Researcher: The surface this minibinder covers is a mostly helical patch on a STAS domain-containing protein from Hymenobacter.

The target sequence is MNKPLTIHAGGHRGCLGLSLRGSCTTPADVAQLEQATRRLLASHPTRLWVDCQQLLEVSASGQRTLLRTESLARAAGVVCYWCGLSAHVLSQLATSGLQQLLQLRSAAEFEGPRYILPE

The starting design, 91 residues long, is MGPTPAERARLREHIETVERAAEAARKGEFTEADMDDVIAVFSFLQKLFAKHGAEEGQRRLKAIRKAYFLADNPYKPLLVLRQLVADAANS

The two are predicted to dock like this:
Amino acid sequence: MNKPLTIHAGGHRGCLGLSLRGSCTTPADVAQLEQATRRLLASHPTRLWVDCQQLLEVSASGQRTLLRTESLARAAGVVCYWCGLSAHVLSQLATSGLQQLLQLRSAAEFEGPRYILPE
Amino acid sequence: MGPTPAERARLREHIETVERAAEAARKGEFTEADMDDVIAVFSFLQKLFAKHGAEEGQRRLKAIRKAYFLADNPYKPLLVLRQLVADAANS
Repeated sequence: MNKPLTIHAGGHRGCLGLSLRGSCTTPADVAQLEQATRRLLASHPTRLWVDCQQLLEVSASGQRTLLRTESLARAAGVVCYWCGLSAHVLSQLATSGLQQLLQLRSAAEFEGPRYILPE
Repeated sequence: MGPTPAERARLREHIETVERAAEAARKGEFTEADMDDVIAVFSFLQKLFAKHGAEEGQRRLKAIRKAYFLADNPYKPLLVLRQLVADAANS
């Protein structure tokens, strides 16, 4: 039932975005998110906008990766926002307590490049 | 106004859960199932501390949770978590 994670990346220096689609549950999913994040951070943005509207599921390691991604961005001086998380994923984060540690935003508050968003 | 007897029994079970997870982490054998077990402990503690207005417990849990998720090896954060659970069980 787990759809593999796919990531669409875009934007320009100063304002970059990721759109996460599917599930973040396997080691490959975790590695893919980490790699996409590091690639974008190499261009020294000020903000990273992560669209999560089609992020369906996160495992415990997937949840860990969300916080580690935000921490990696912060170490580089980049503010990371998680936009449009589903009720299901928000419930997972509430259970683990990560909801209170992540910079959460609504889907409408996404300020990254709109062309990466799902249609 | 500490935990009820039922809550203390659950806390003592969680001490064992955290000890097993910490040992798995020490051995380099920490799995996704261990992570799920730890999340269940976090969930129980956050509800317990909220129910009893235990602000210090809430503060300690937040710090431990952050350290746990960010650590490459969760062994040390899990030892701190064990102490928090033990303190709650004996409060």

How do they meet?

Modeller: The binder's second and third helices lie across two stretches of the target, S59 to R68 and A94 to L101. These offer hydroxyls, backbone groups, leucines and arginines. All structures and effects here are computed, by comparing predicted interfaces, and none is measured. Each trial makes a mutation in the incumbent, the best design so far.

Researcher: What does Y68F, in the binder's third helix, do?

Modeller: The predicted effect is strongly negative. Neither ring makes steady contact with the target. Binder F69 gains a backbone hydrogen bond to target R64, but binder S43 leaves target T95 and binder Q46 loses its bond to target A94. The tyrosine hydroxyl may matter indirectly.

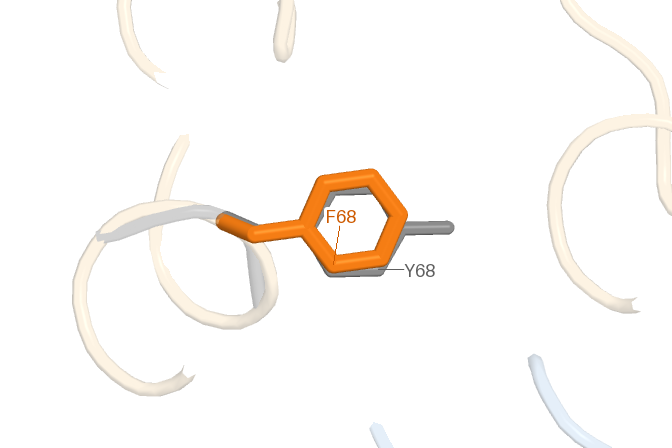
Binder Y68F, with no target residue near enough to draw; close-ups show the old side chain in gray, the new in orange and target residues in blue. In every panel, a dashed line is a polar contact in that particular model; the description keeps to bonds found in a majority of the models.

Researcher: And next door, F69W?

Modeller: It has a large negative predicted effect. Tryptophan touches target R64, L67 and L98, as phenylalanine does, but binder S43, Q46 and K62 lose contacts with target T95, A94 and L101, respectively. The bigger ring may nudge the helices out of place.

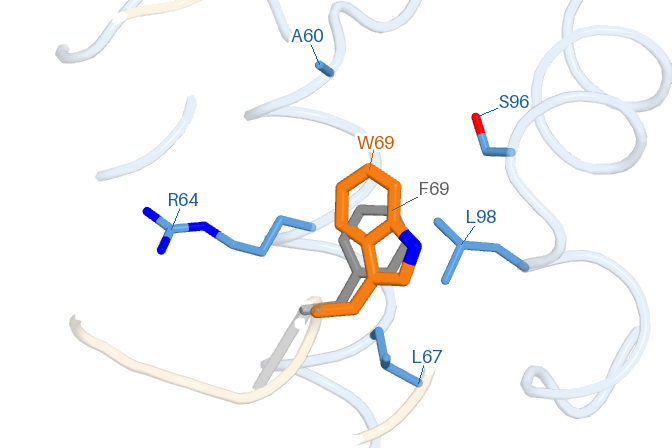
Binder F69W with target A60, R64, L67, S96 and L98.

Researcher: What about I39H, in the second helix?

Modeller: The predicted effect is negative. Isoleucine rests against target A60, T95 and S96, whereas histidine misses T95. The third helix trades some contacts for others, and binder Q46 loses its bond to target A94. A flat, polar ring probably fills this spot less well than a branched hydrocarbon.

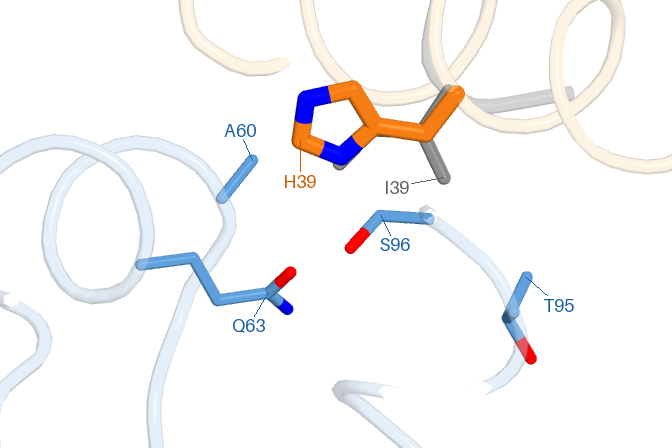
Binder I39H with target A60, Q63, T95 and S96.

Researcher: How does L70F fare, at the end of the third helix?

Modeller: Its predicted effect is sharply negative. Leucine nestles against target L67 and R68, and its backbone hydrogen-bonds to R68. With phenylalanine the binder has no reliable placement, so I can only infer that the ring is too bulky or rigid.

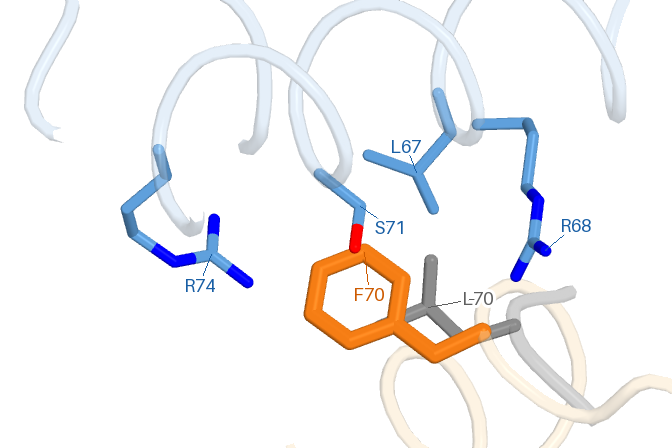
Binder L70F with target L67, R68, S71 and R74.

Researcher: What happens with I39Y?

Modeller: The effect is predicted to be strongly negative. Tyrosine hydrogen-bonds to the backbone of target A60 but, like histidine, gives up T95. Despite new contacts from the third helix, binder R65 slips off target S96 and binder L70 off the side chain of target R68. Extra hydrogen bonding apparently cannot make up for an ill-fitting shape.

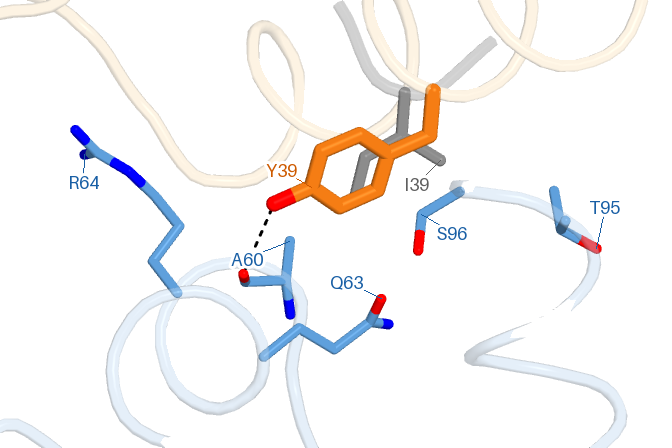
Binder I39Y with target A60, Q63, R64, T95 and S96.

Researcher: And D36N, in the second helix?

Modeller: The predicted effect is positive, and this becomes the incumbent. Both side chains only graze target A60. Elsewhere, the backbone of binder A71 gains a hydrogen bond to target R68, while binder S43 leaves target T95. Removing the charge may help the helix settle, but the local contacts don't explain the gain.

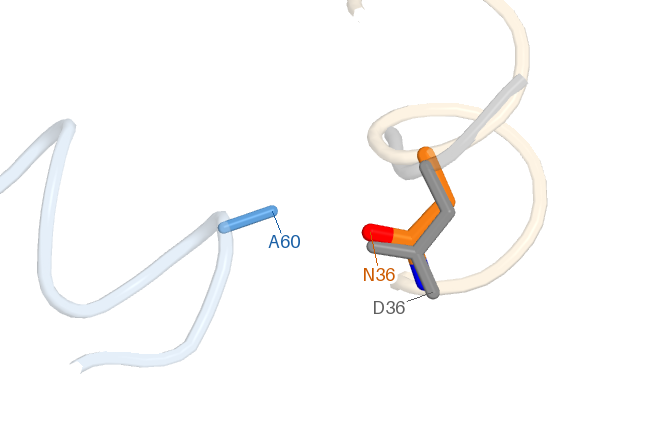
Binder D36N with target A60.

Researcher: With N36 in place, what does the loop mutation F30E do?

Modeller: Its predicted effect is neutral, so it is not kept. Phenylalanine has no lasting target contact, while glutamate forms a salt bridge with target R64. Other contacts shuffle, with binder L70 losing its backbone bond to target R68 and binder Q46 its bond to target A94. Those losses, or the cost of shedding water, may cancel the benefit.

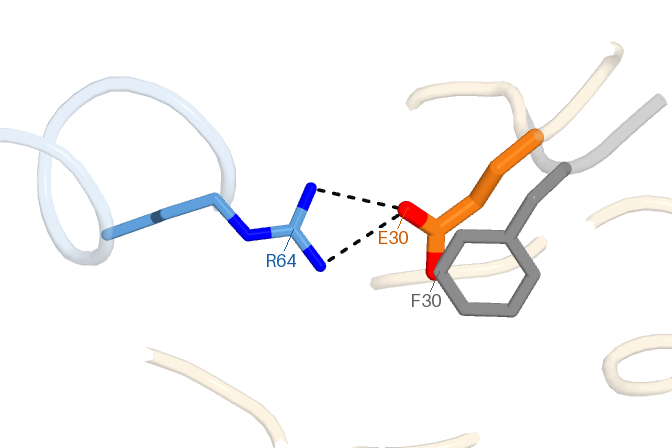
Binder F30E with target R64.

Researcher: What about Y68F on this incumbent?

Modeller: The predicted effect is negative, though milder than before. The position still has no steady contact with the target, yet binder Q46 again loses its bond to target A94, and binder A71 loses its bond to target R68. Tyrosine may help shape the binder itself, though the contacts don't establish that.

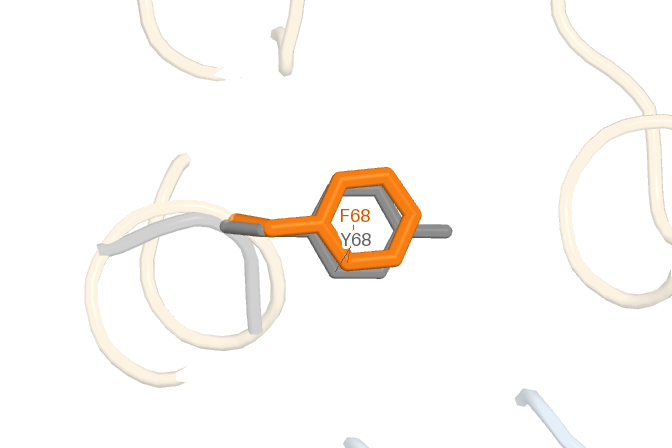
Binder Y68F, with no target residue near enough to draw.

Researcher: And L70F on the same background?

Modeller: Again the predicted effect is large and negative. Leucine's fit against target L67 and R68 gives way to a complex with no dependable arrangement. Seeing this on both backgrounds suggests that being hydrophobic is not enough here.

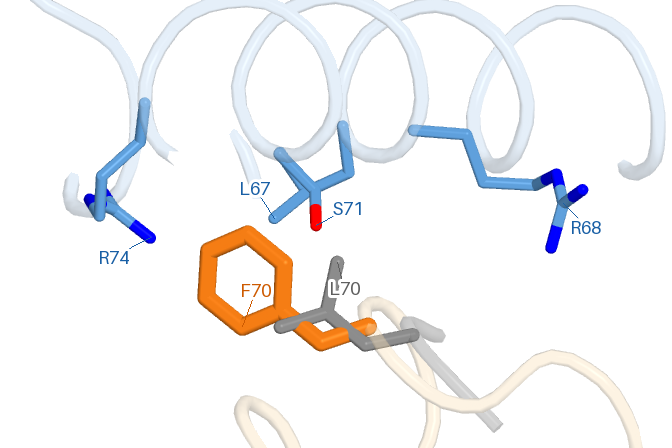
Binder L70F with target L67, R68, S71 and R74.

Researcher: What does E32Q do, near the start of the second helix?

Modeller: It is strongly negative in the predictions. Glutamate hydrogen-bonds to target S59 and S61 and to the backbone of A60 and S61, where a target helix begins. Hydroxyls and exposed backbone NH groups suit a carboxylate. Glutamine is similar in size but uncharged, with a donor replacing an acceptor, which may be why no trustworthy binding arrangement emerges.

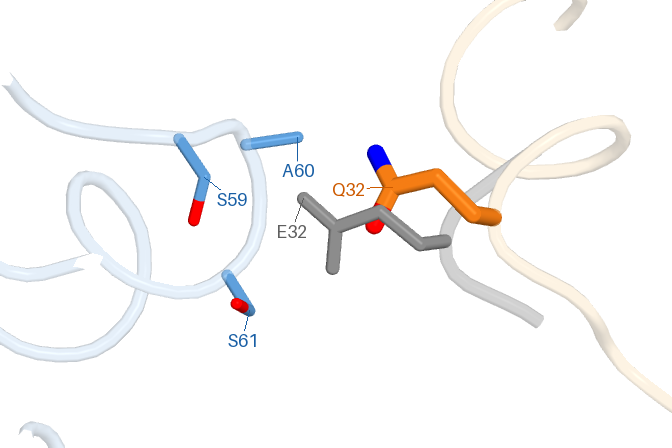
Binder E32Q with target S59, A60 and S61.

Researcher: How about K66R, in the third helix?

Modeller: The predicted effect is essentially nil, and the incumbent stays. Lysine touches target L101, whereas arginine loses that contact and sits near target R74, another positive charge. That sounds unfavorable, but this edge of the interface seems to tolerate it.

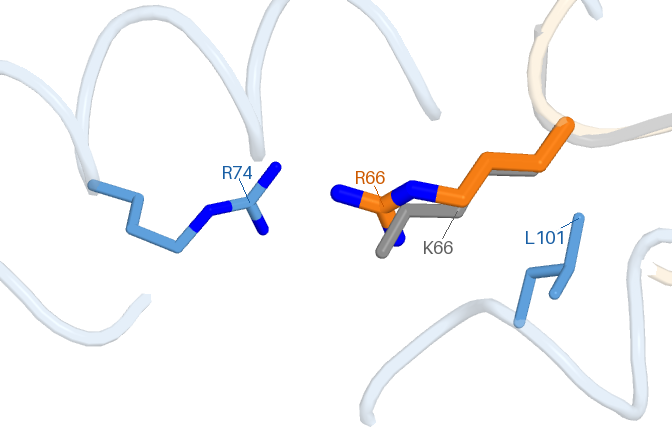
Binder K66R with target R74 and L101.

Researcher: And its neighbor, R65I?

Modeller: This has a positive predicted effect, giving a new incumbent with N36 and I65. Arginine hydrogen-bonds to the backbone of target S96 and lies against S96, G97 and L101. Isoleucine keeps only G97 and L101, but binder F69 now reaches target S96 and binder S43 returns to target T95. A compact nonpolar side chain probably suits the glycine and leucine surface and leaves its neighbors room.

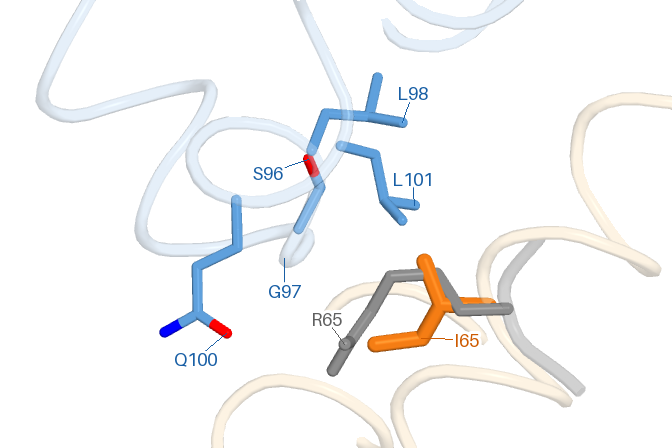
Binder R65I with target S96, G97, L98, Q100 and L101.

Researcher: From there, what does S43D do in the second helix?

Modeller: The predicted effect is neutral, so serine stays. Both residues touch target T95 and nothing else shifts. The added charge finds no partner and seems to cost little.

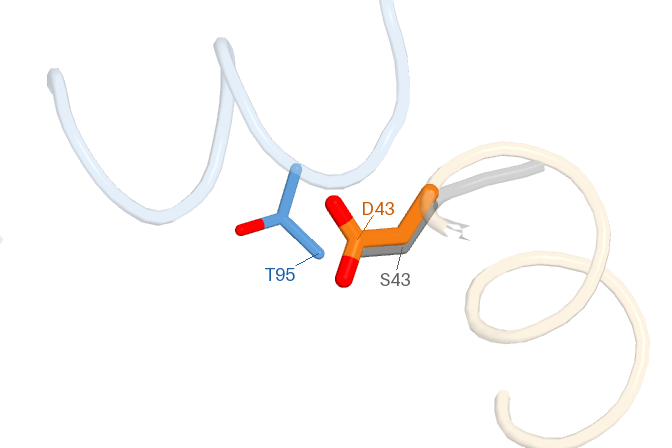
Binder S43D with target T95.

Researcher: What about F69W with I65 present?

Modeller: Negative is the predicted effect, although less so than on the starting design. Tryptophan keeps phenylalanine's contacts with target R64, S96 and L98, adds A60 and L67, and hydrogen-bonds to R68 and the S96 backbone. However, binder E32 loses its bond to target S59, and binder M35 and S43 leave target S61 and T95. The larger ring seems to gain locally at the second helix's expense.

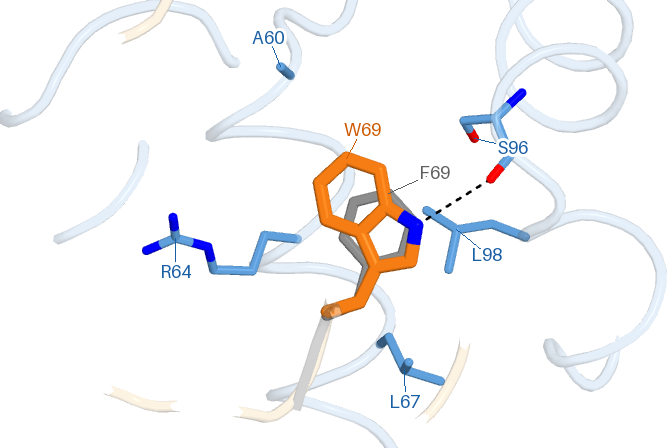
Binder F69W with target A60, R64, L67, S96 and L98.

Researcher: And I39P?

Modeller: The predicted effect is heavily negative. Proline keeps target S96 but loses A60 and T95. On either side, binder E32 loses its bond to the target A60 backbone, and binder Q46 its bonds to target A94 and T95. Proline lacks the backbone NH a helix needs, so it probably distorts the helix as well as underfilling the site.

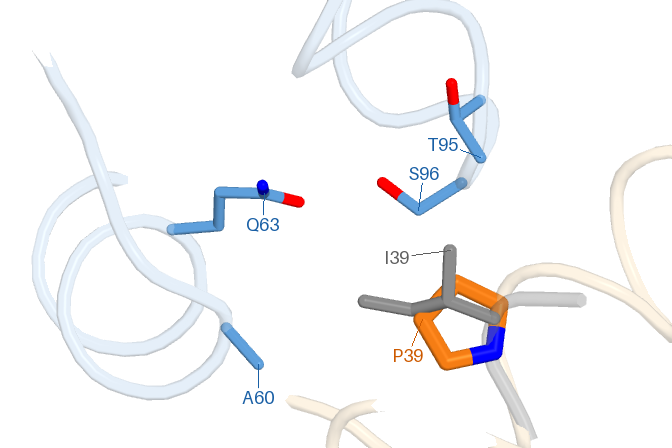
Binder I39P with target A60, Q63, T95 and S96.

Researcher: What does F69D do?

Modeller: The predicted effect is strongly negative. Phenylalanine lies among target R64, S96 and L98, and with aspartate the binder finds no convincing position. Despite the nearby arginine, a short charged side chain probably cannot replace a ring covering nonpolar surface.

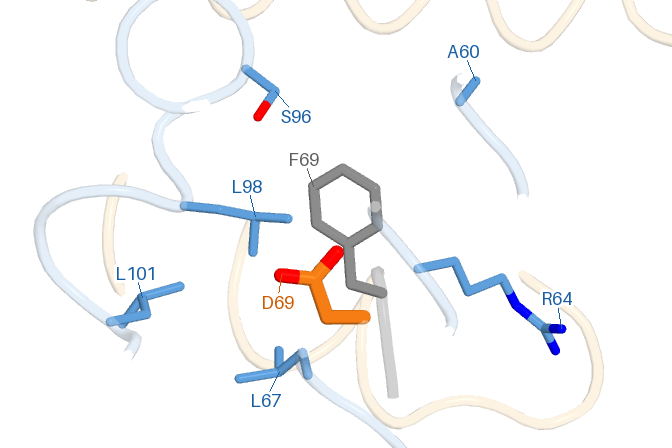
Binder F69D, laid onto the earlier design's pose, with target A60, R64, L67, S96, L98 and L101.

Researcher: Which design comes out best overall?

Modeller: The one carrying D36N and R65I. Its predicted interface is confident and far better than the starting design's.

Its sequence is MGPTPAERARLREHIETVERAAEAARKGEFTEADMNDVIAVFSFLQKLFAKHGAEEGQRRLKAIIKAYFLADNPYKPLLVLRQLVADAANS

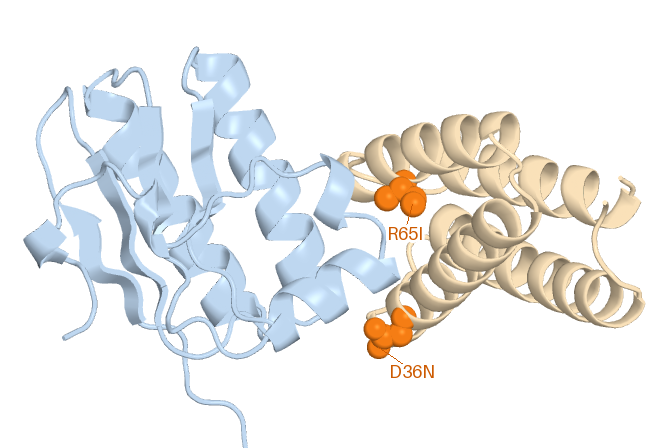
The whole final complex, with the target in pale blue, the binder in pale orange and side chains that differ from the start as orange spheres.

Researcher: So what does this target want from a binder?

Modeller: The predictions favor a carboxylate at binder position 32, facing target S59 to S61, and closely fitted nonpolar side chains. These are I39 against target A60, T95 and S96, I65 against G97 and L101, F69 among R64, S96 and L98, and L70 against L67 and R68. They also favor asparagine over aspartate at binder position 36 and tyrosine over phenylalanine at 68, for less clear reasons.

Around that core, binder Q46 bonds to the backbone of target A94 and T95, while the binder's backbone at 70 and 71 and the side chain of D72 engage the target's arginines, though no trial isolates those bonds. Binder positions 30, 43 and 66 tolerate the mutations tried, without gain.

The predictions argue against removing the charge at binder position 32, putting aromatic rings or proline at 39, enlarging or charging 69, and placing phenylalanine at 70. On this surface, added contacts appear to be worth little if they disturb the fit of the two helices.